The binder covers a surface of strands and loops that mixes nonpolar side chains with polar amides and exposed backbone. The target is a Dyadobacter protein annotated as the ferredoxin subunit of a nitrite reductase or ring-hydroxylating dioxygenase, and the sequence may be just one domain of it. All structures and binding outcomes here come from a prediction model, with nothing measured in an assay.

Target sequence: MKRLFYIPLFLIIAFACSEDKDAVQADSFIPNSDTKWLLTETEQTVNGKKVWTTVNTLQPEYIIFRYDGVILNGDGKANCCSPKSLLINNKNFEIKPQAEISYSADCAGVFCAPCPVWDVEMNGNEMIIAQCQNPRNKYIRQ

Starting sequence of the 64-residue minibinder: GERFEDVEVVRREGARLYLRARDEDGREYDLEVDLSGGFRIIAREPPEELPEAALEVARRYLQQ

Backbone model:
């Protein structure tokens, strides 16, 4: 007889405790979501000066931000490497997936450099991403 | 054995560096460093832990 009282009470508490609505509401909007950003330049240091170097690749590289902050590649598969949050024009956006994430099978052989926050500057048709101590990357809106 | 004694850049193609690394047991790895996709190491036969030496060699190469 005590188990019947525990089961109903436990289920009610579990439903009330399973709401993540507050975390989603705080960080649900990414500016320029679904925009396709083409990688065009990487920053290098040459003779003590930082310079932008054009990326010349046979295959173009893209980043797309999903509305919930999930980072997608140009093919719509999720990037193997993701921070915990994006700092976009000095505004923090915590990445909390709200829909299914589809990863490429290639992620099985990938090591990600640990970087919990990406610093993102969006200025019109240009975006610059700094991933911790790594060289910065410049993208152009498509 | 996750320490690497020898890491060198073999070549660069766009935003990707191709490295050769050897660990302290003499095992060799062919590594690719993708500079754009979260600064990630891609390996056909990956080591158990992130090869920090490979990341540092890649960063130094880009600071010439």
């Amino acid at each position: 007889m005590k188990r019947l009282f525990y089961i109903p009470l436990f289920l009610i508490i579990a439903f009330a405790c399973s709401e993540d609505k507050d975390a989603v509401q705080a960080d649900s909007f990414i500016p320029n979501s679904d925009t396709k950003w083409l990688l065009t330049e990487t920053e290098q240091t040459v003779n003590g000066k930082k310079v932008w170097t054009t990326v010349n690749t046979l295959q173009p590289e893209y980043i797309i931000f999903r509305y919930d902050g999930v980072i997608l590649n140009g093919d719509g598969k999720a990037n193997c490497c993701s921070p915990k949050s994006l700092l976009i024009n000095n505004k923090n956006f915590e990445i909390k997936p709200q829909a299914e994430i589809s990863y490429s099978a290639d992620c099985a052989g990938v090591f990600c450099a640990p970087c919990p926050v990406w610093d993102v500057e969006m200025n019109g048709n240009e975006m610059i991403i700094a991933q911790c101590q790594n060289p910065r990357n410049k993208y152009i809106r498509q | 054995g996750e320490r690497f004694e020898d890491v060198e850049v073999v070549r660069r193609e766009g935003a990707r560096l191709y490295l050769r690394a050897r660990d302290e047991d003499g095992r060799e790895y062919d590594l690719e460093v993708d500079l754009s996709g979260g600064f990630r190491i891609i390996a056909r036969e990956p080591p158990e832990e992130l090869p920090e030496a490979a990341l540092e060699v890649a960063r130094r190469y880009l600071q010439q």

At the start, the binder's fourth strand pairs with the target backbone at Phe111, and the preceding loop reaches target Glu61, Gln131 and Asn137. The binder's helix lies against target Phe111, Ala113 and Pro135. Each mutant is compared with the parent sequence, the best design up to that point.

## Mutant 1: G38A

G38A ranks worse than the parent sequence. Binder Gly38 sits in the loop before the fourth strand, where its backbone hydrogen-bonds to target Gln131. With alanine, the model cannot place the binder confidently. The loop may need a backbone shape that glycine adopts more easily, or lack room for a methyl group.

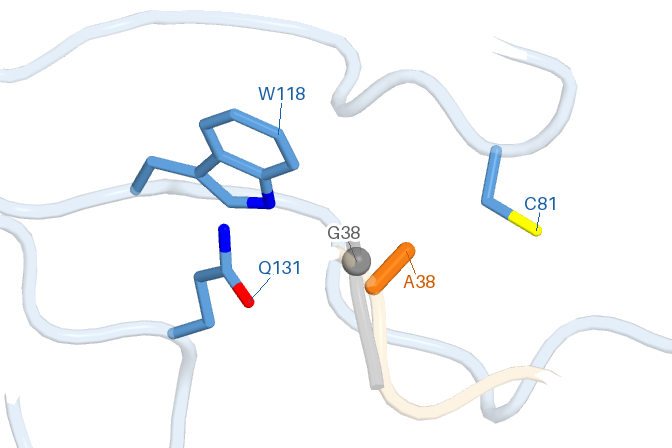
G38A near target Cys81, Trp118 and Gln131, with the old side chain in gray, the new one in orange and target residues in blue. Throughout, dashed lines are the polar contacts of just the one model drawn; only those that persist from model to model count as bonds in the text.

## Mutant 2: F39P

F39P is disfavored by the calculation. Binder Phe39, in the same loop, packs against target Asn134 and Pro135 and makes a backbone hydrogen bond to Gln131. The proline mutant has no reliable docked arrangement. Proline restricts the backbone and lacks an amide hydrogen, either of which could upset a loop that binds through its main chain.

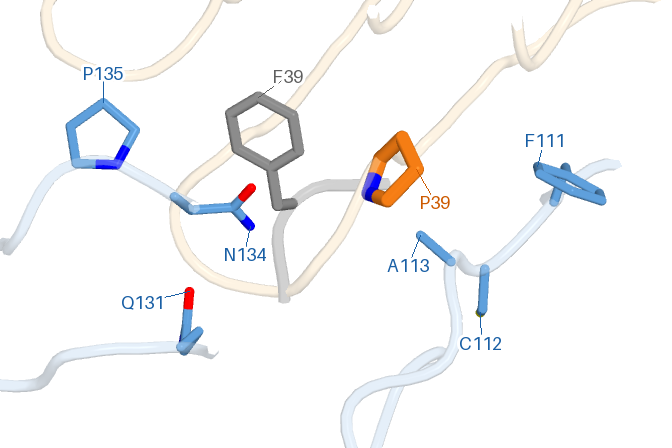
F39P with target Phe111, Ala113, Gln131, Asn134 and Pro135.

## Mutant 3: F39M

F39M ranks better and joins the parent sequence. Binder Met39 still touches target Asn134, but trades Gln131 and Pro135 for packing and a backbone hydrogen bond with Ala113. Elsewhere, binder Arg12 settles against target Gln44, while hydrogen bonds from binder Arg59 to target Asn134 and binder Leu62 to target Thr45 disappear. A flexible nonpolar chain may let the backbone extend its pairing along the target.

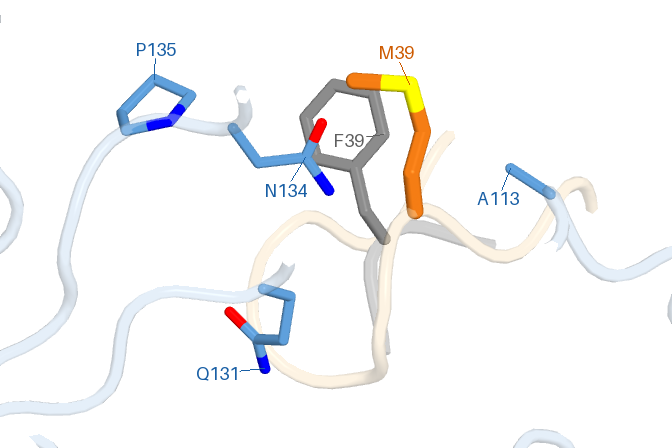
F39M beside target Ala113, Gln131, Asn134 and Pro135.

## Mutant 4: A15Y

A15Y is less likely to bind, by the model. Binder Ala15 lies in the loop between the first two strands and only grazes target Leu39, Thr42, Val55 and Asn137. Tyrosine leaves the binder's position uncertain, perhaps because its ring is too large for the gap.

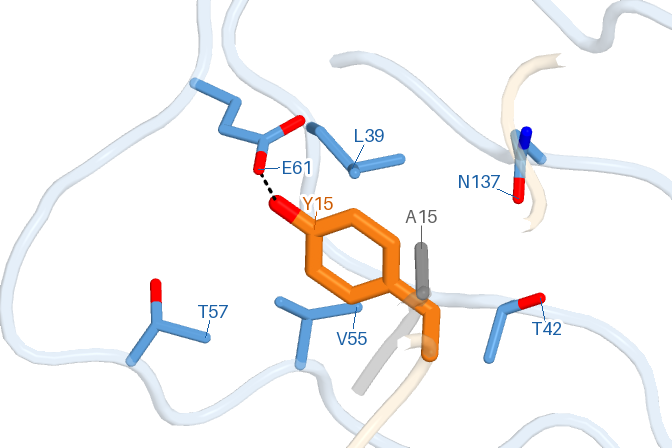
A15Y among target Leu39, Thr42, Val55, Glu61 and Asn137.

## Mutant 5: L55A

The calculation favors L55A, which is carried forward. Leu55, in the binder's helix, packs against target Ala113, whereas alanine hardly reaches it. Binder Leu35 gains packing with target Asn134 and Pro135 and a backbone hydrogen bond to Asn134, as binder Met39 leaves Asn134. Removing bulk from the helix may allow the nearby loop to sit closer.

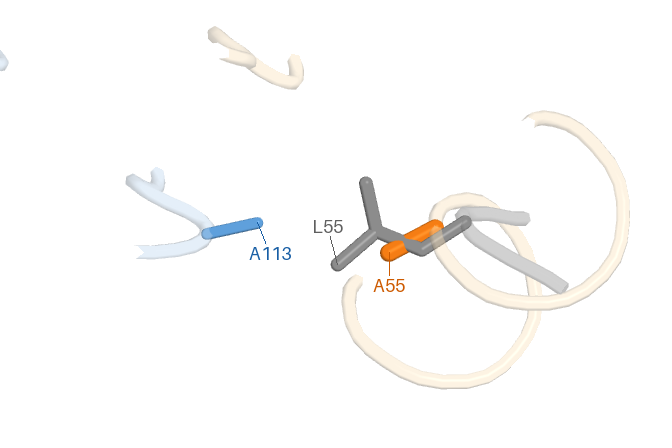
L55A opposite target Ala113.

## Mutant 6: L62I

L62I ranks far worse. Binder Leu62, near the end of the helix, rests on target Pro135, and with isoleucine the model finds no convincing complex. Isoleucine is the same size but branches next to the backbone, which may suit both the helix and this contact less well.

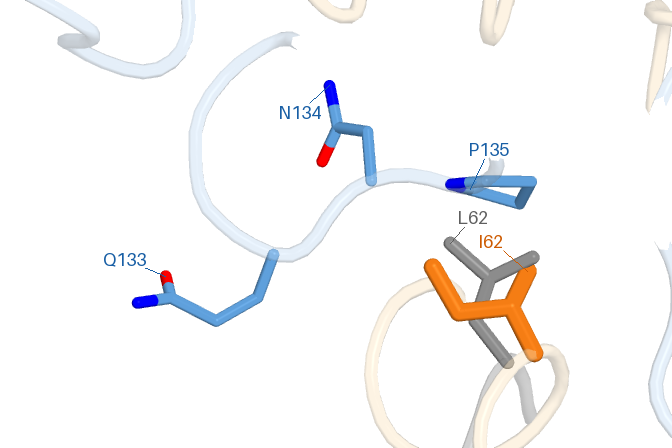
L62I near target Gln133, Asn134 and Pro135.

## Mutant 7: L62W

L62W is strongly disfavored by the calculation. Binder Trp62 keeps the contact with target Pro135, adds packing with Thr42 and Gln44, and pairs its backbone with Thr45. However, backbone hydrogen bonds from binder Leu35 to target Asn134 and binder Ser36 to target Gln131 are lost. The large ring may win its local contacts at the cost of shifting the loop.

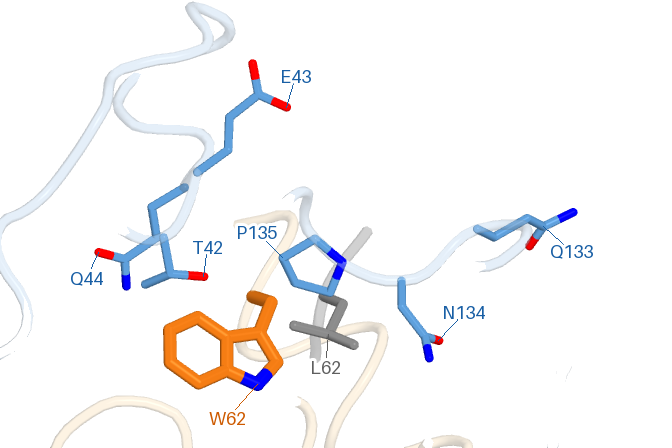
L62W with target Thr42, Gln44, Asn134 and Pro135.

## Mutant 8: I41M

I41M is much less likely to bind, by the model. Binder Ile41, on the fourth strand, both pairs with the backbone of target Phe111 and packs against that residue. No dependable placement emerges with methionine. Branching next to the backbone favors strand geometry, so an unbranched chain may support the pairing poorly.

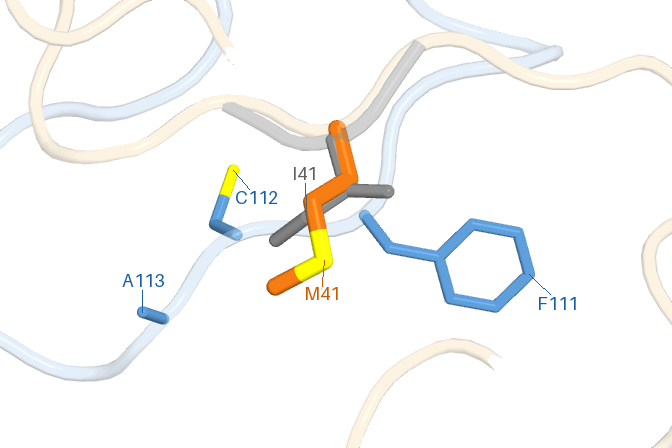
I41M beside target Phe111, Cys112 and Ala113.

## Mutant 9: R16I

R16I ranks far below the parent sequence. Position 16, on the binder's second strand, makes only glancing contact with target Glu61 as either residue, so the contacts do not explain the result. Losing a positive charge near that glutamate is one possibility.

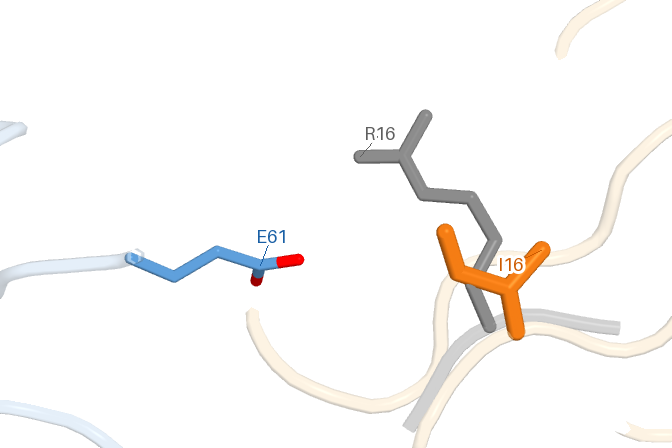
R16I near target Glu61.

## Mutant 10: A15V

A15V is more likely to bind, by the model, and enters the parent sequence. Binder Val15 packs against target Leu39 and Thr42, which alanine only brushed. Binder Arg12 also gains contact with target Pro135, although the backbone bond between binder Ala43 and target Gly109 is lost. Taken with the tyrosine result, this suggests a shallow gap suited to a small nonpolar side chain.

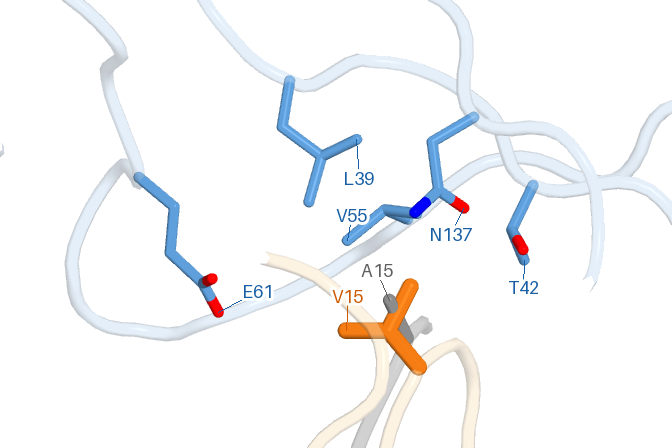
A15V among target Leu39, Thr42, Val55, Glu61 and Asn137.

## Mutant 11: R12H/R59Y

R12H/R59Y ranks about level with the parent sequence and is not kept. Arg12, on the binder's first strand, hydrogen-bonds to target Thr42 and the Glu43 backbone and packs against Gln44 and Pro135, while histidine merely skims Gln44. In the binder's helix, Tyr59 lies against target Gln133 as arginine did. Binder Ser36 loses its backbone bond to target Gln131. The lost contacts may matter little, or the replacements may offset each other.

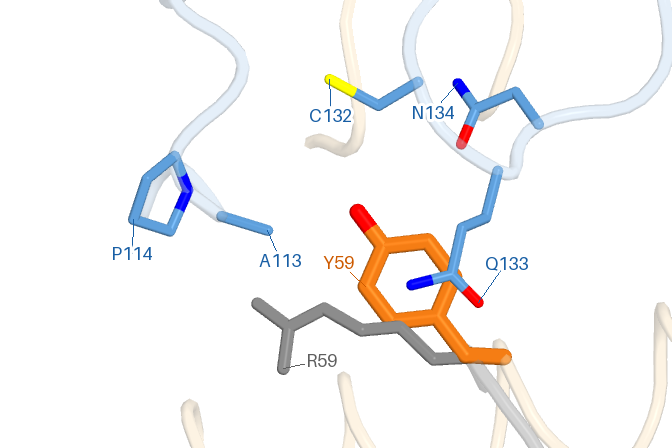
R59Y with target Ala113, Pro114, Gln133 and Asn134.

## Mutant 12: I41V

The calculation strongly disfavors I41V. Binder Val41 retains the backbone pairing with target Phe111 but no longer packs against it. Valine is branched like isoleucine yet a carbon shorter, and in this sequence it apparently falls short of the target.

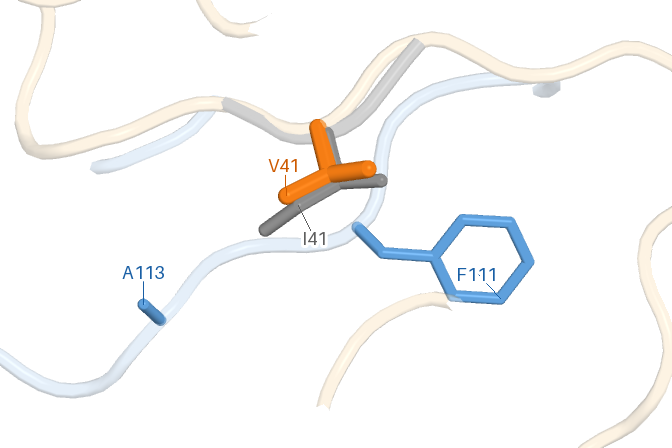
I41V beside target Phe111 and Ala113.

## Mutant 13: I42D

I42D ranks worse. Binder Ile42, on the fourth strand, lightly touches target Gly109 and Val110, and aspartate keeps only the faint Gly109 contact. Binder Arg16 gains a salt bridge to target Glu61, binder Gly37 a backbone bond to target Asn79, and binder Arg40 packing with target Cys80. Against that, binder Leu35 loses target Asn134 and binder Arg12 loses target Pro135. Aspartate is a poor strand former and may unsettle this edge.

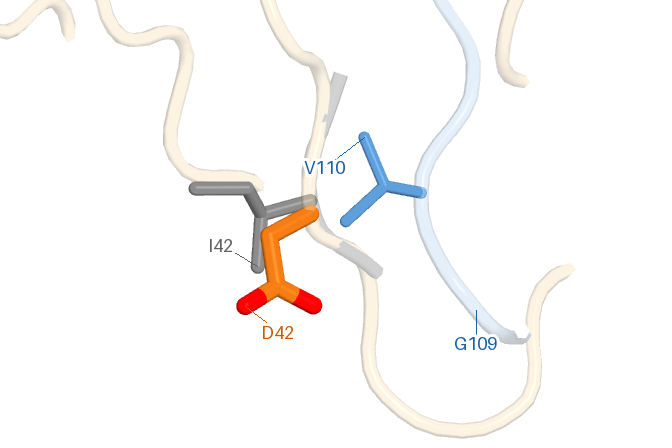
I42D near target Gly109 and Val110.

## Mutant 14: R40Q/I41V

R40Q/I41V is favored by the calculation and becomes the parent sequence. On the binder's fourth strand, Gln40 keeps arginine's packing with target Cys81 and Val110 and adds a hydrogen bond to Asn79. Binder Val41 now both pairs with and packs against target Phe111. Backbone bonds form from binder Gly37 to target Asn79 and binder Ala43 to target Gly109, while binder Gly38 releases target Gln131.

Since I41V alone ranks far worse on the same parent sequence, the shorter, neutral glutamine may seat the strand so that valine can reach. R40Q is not tested by itself.

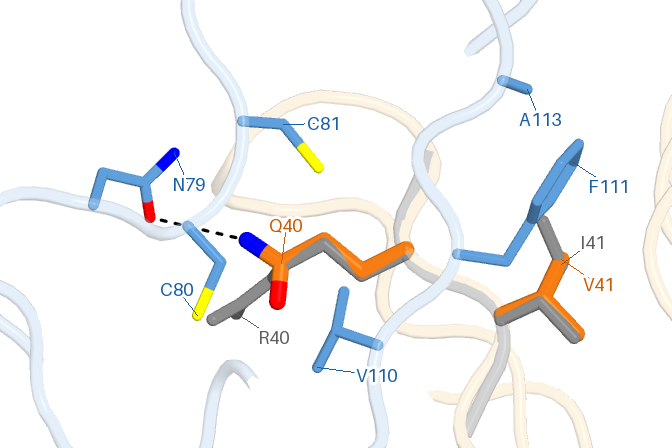
R40Q/I41V with target Asn79, Cys81, Val110 and Phe111.

## Mutant 15: I42D

I42D, applied to the updated parent sequence, ranks far worse. The light contacts of binder Ile42 with target Gly109 and Val110 give way to a complex that the model cannot resolve with confidence. This again suggests that isoleucine supports the strand despite touching little of the target.

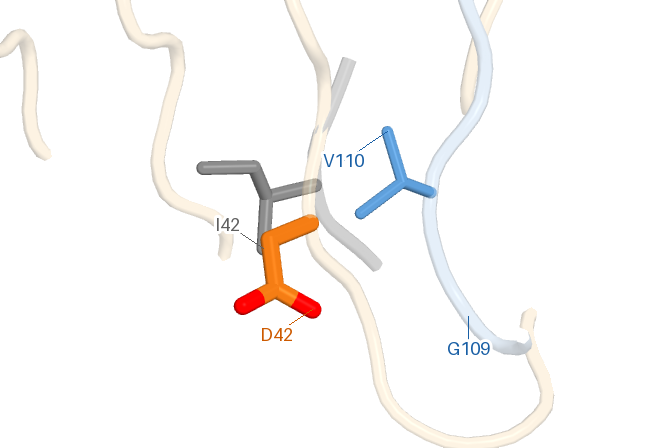
I42D beside target Gly109 and Val110.

## Mutant 16: D34S/I42D

D34S/I42D is less likely to bind, by the model, so the parent sequence stays. Asp34, on the binder's third strand, sits near the like charge of target Glu61, whereas serine makes no lasting contact. Binder Asp42 only grazes target Gly109, and binder Glu52 gains packing with target Phe111. The drop is smaller than for I42D alone, possibly because repulsion is relieved, but D34S is never tested separately.

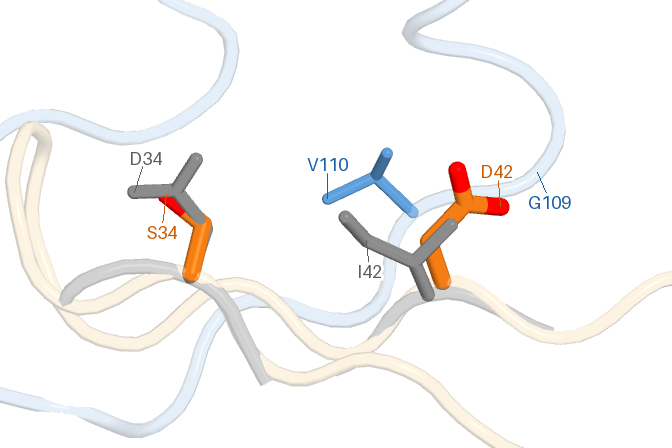
D34S/I42D with target Gly109 and Val110.

## What the target wants

The best design is mutant 14, carrying A15V/F39M/R40Q/I41V/L55A. It ranks far better than the start, and its interface is predicted with confidence.

Final sequence: GERFEDVEVVRREGVRLYLRARDEDGREYDLEVDLSGGMQVIAREPPEELPEAAAEVARRYLQQ

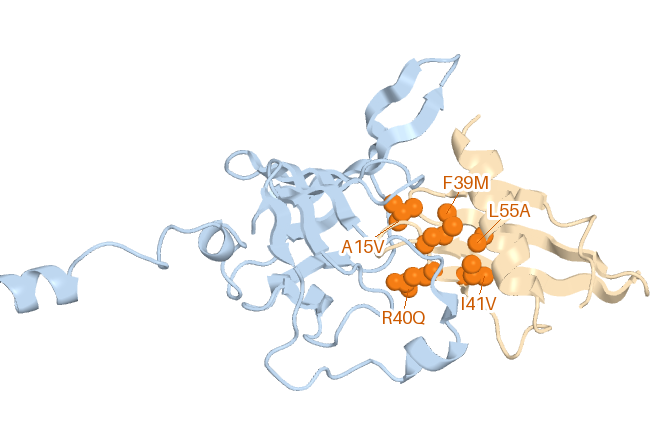
The final complex, with the target in pale blue, the binder in pale orange and side chains that differ from the start as orange spheres.

The predictions favor backbone pairing of binder positions 39, 41 and 43 with target Ala113, Phe111 and Gly109. Along this stretch they prefer a flexible nonpolar methionine at 39, a branched side chain at 41 that packs on Phe111, and isoleucine over aspartate at 42. Valine at 41 is favored only alongside glutamine at 40, whose amide meets target Asn79.

The binder loop from Leu35 to Gly38 adds hydrogen bonds to target Glu61, Asn79, Gln131, Asn134, Asn137 and Tyr139. Around it, the model favors a compact valine at binder position 15 against target Leu39 and Thr42, a small alanine at 55, and leucine at 62 on target Pro135. Binder positions 12 and 59 appear more tolerant, at least when changed together.

The calculations argue against large aromatics at binder positions 15 and 62, isoleucine at 16 or 62, alanine at 38, proline at 39, methionine at 41 and aspartate at 42.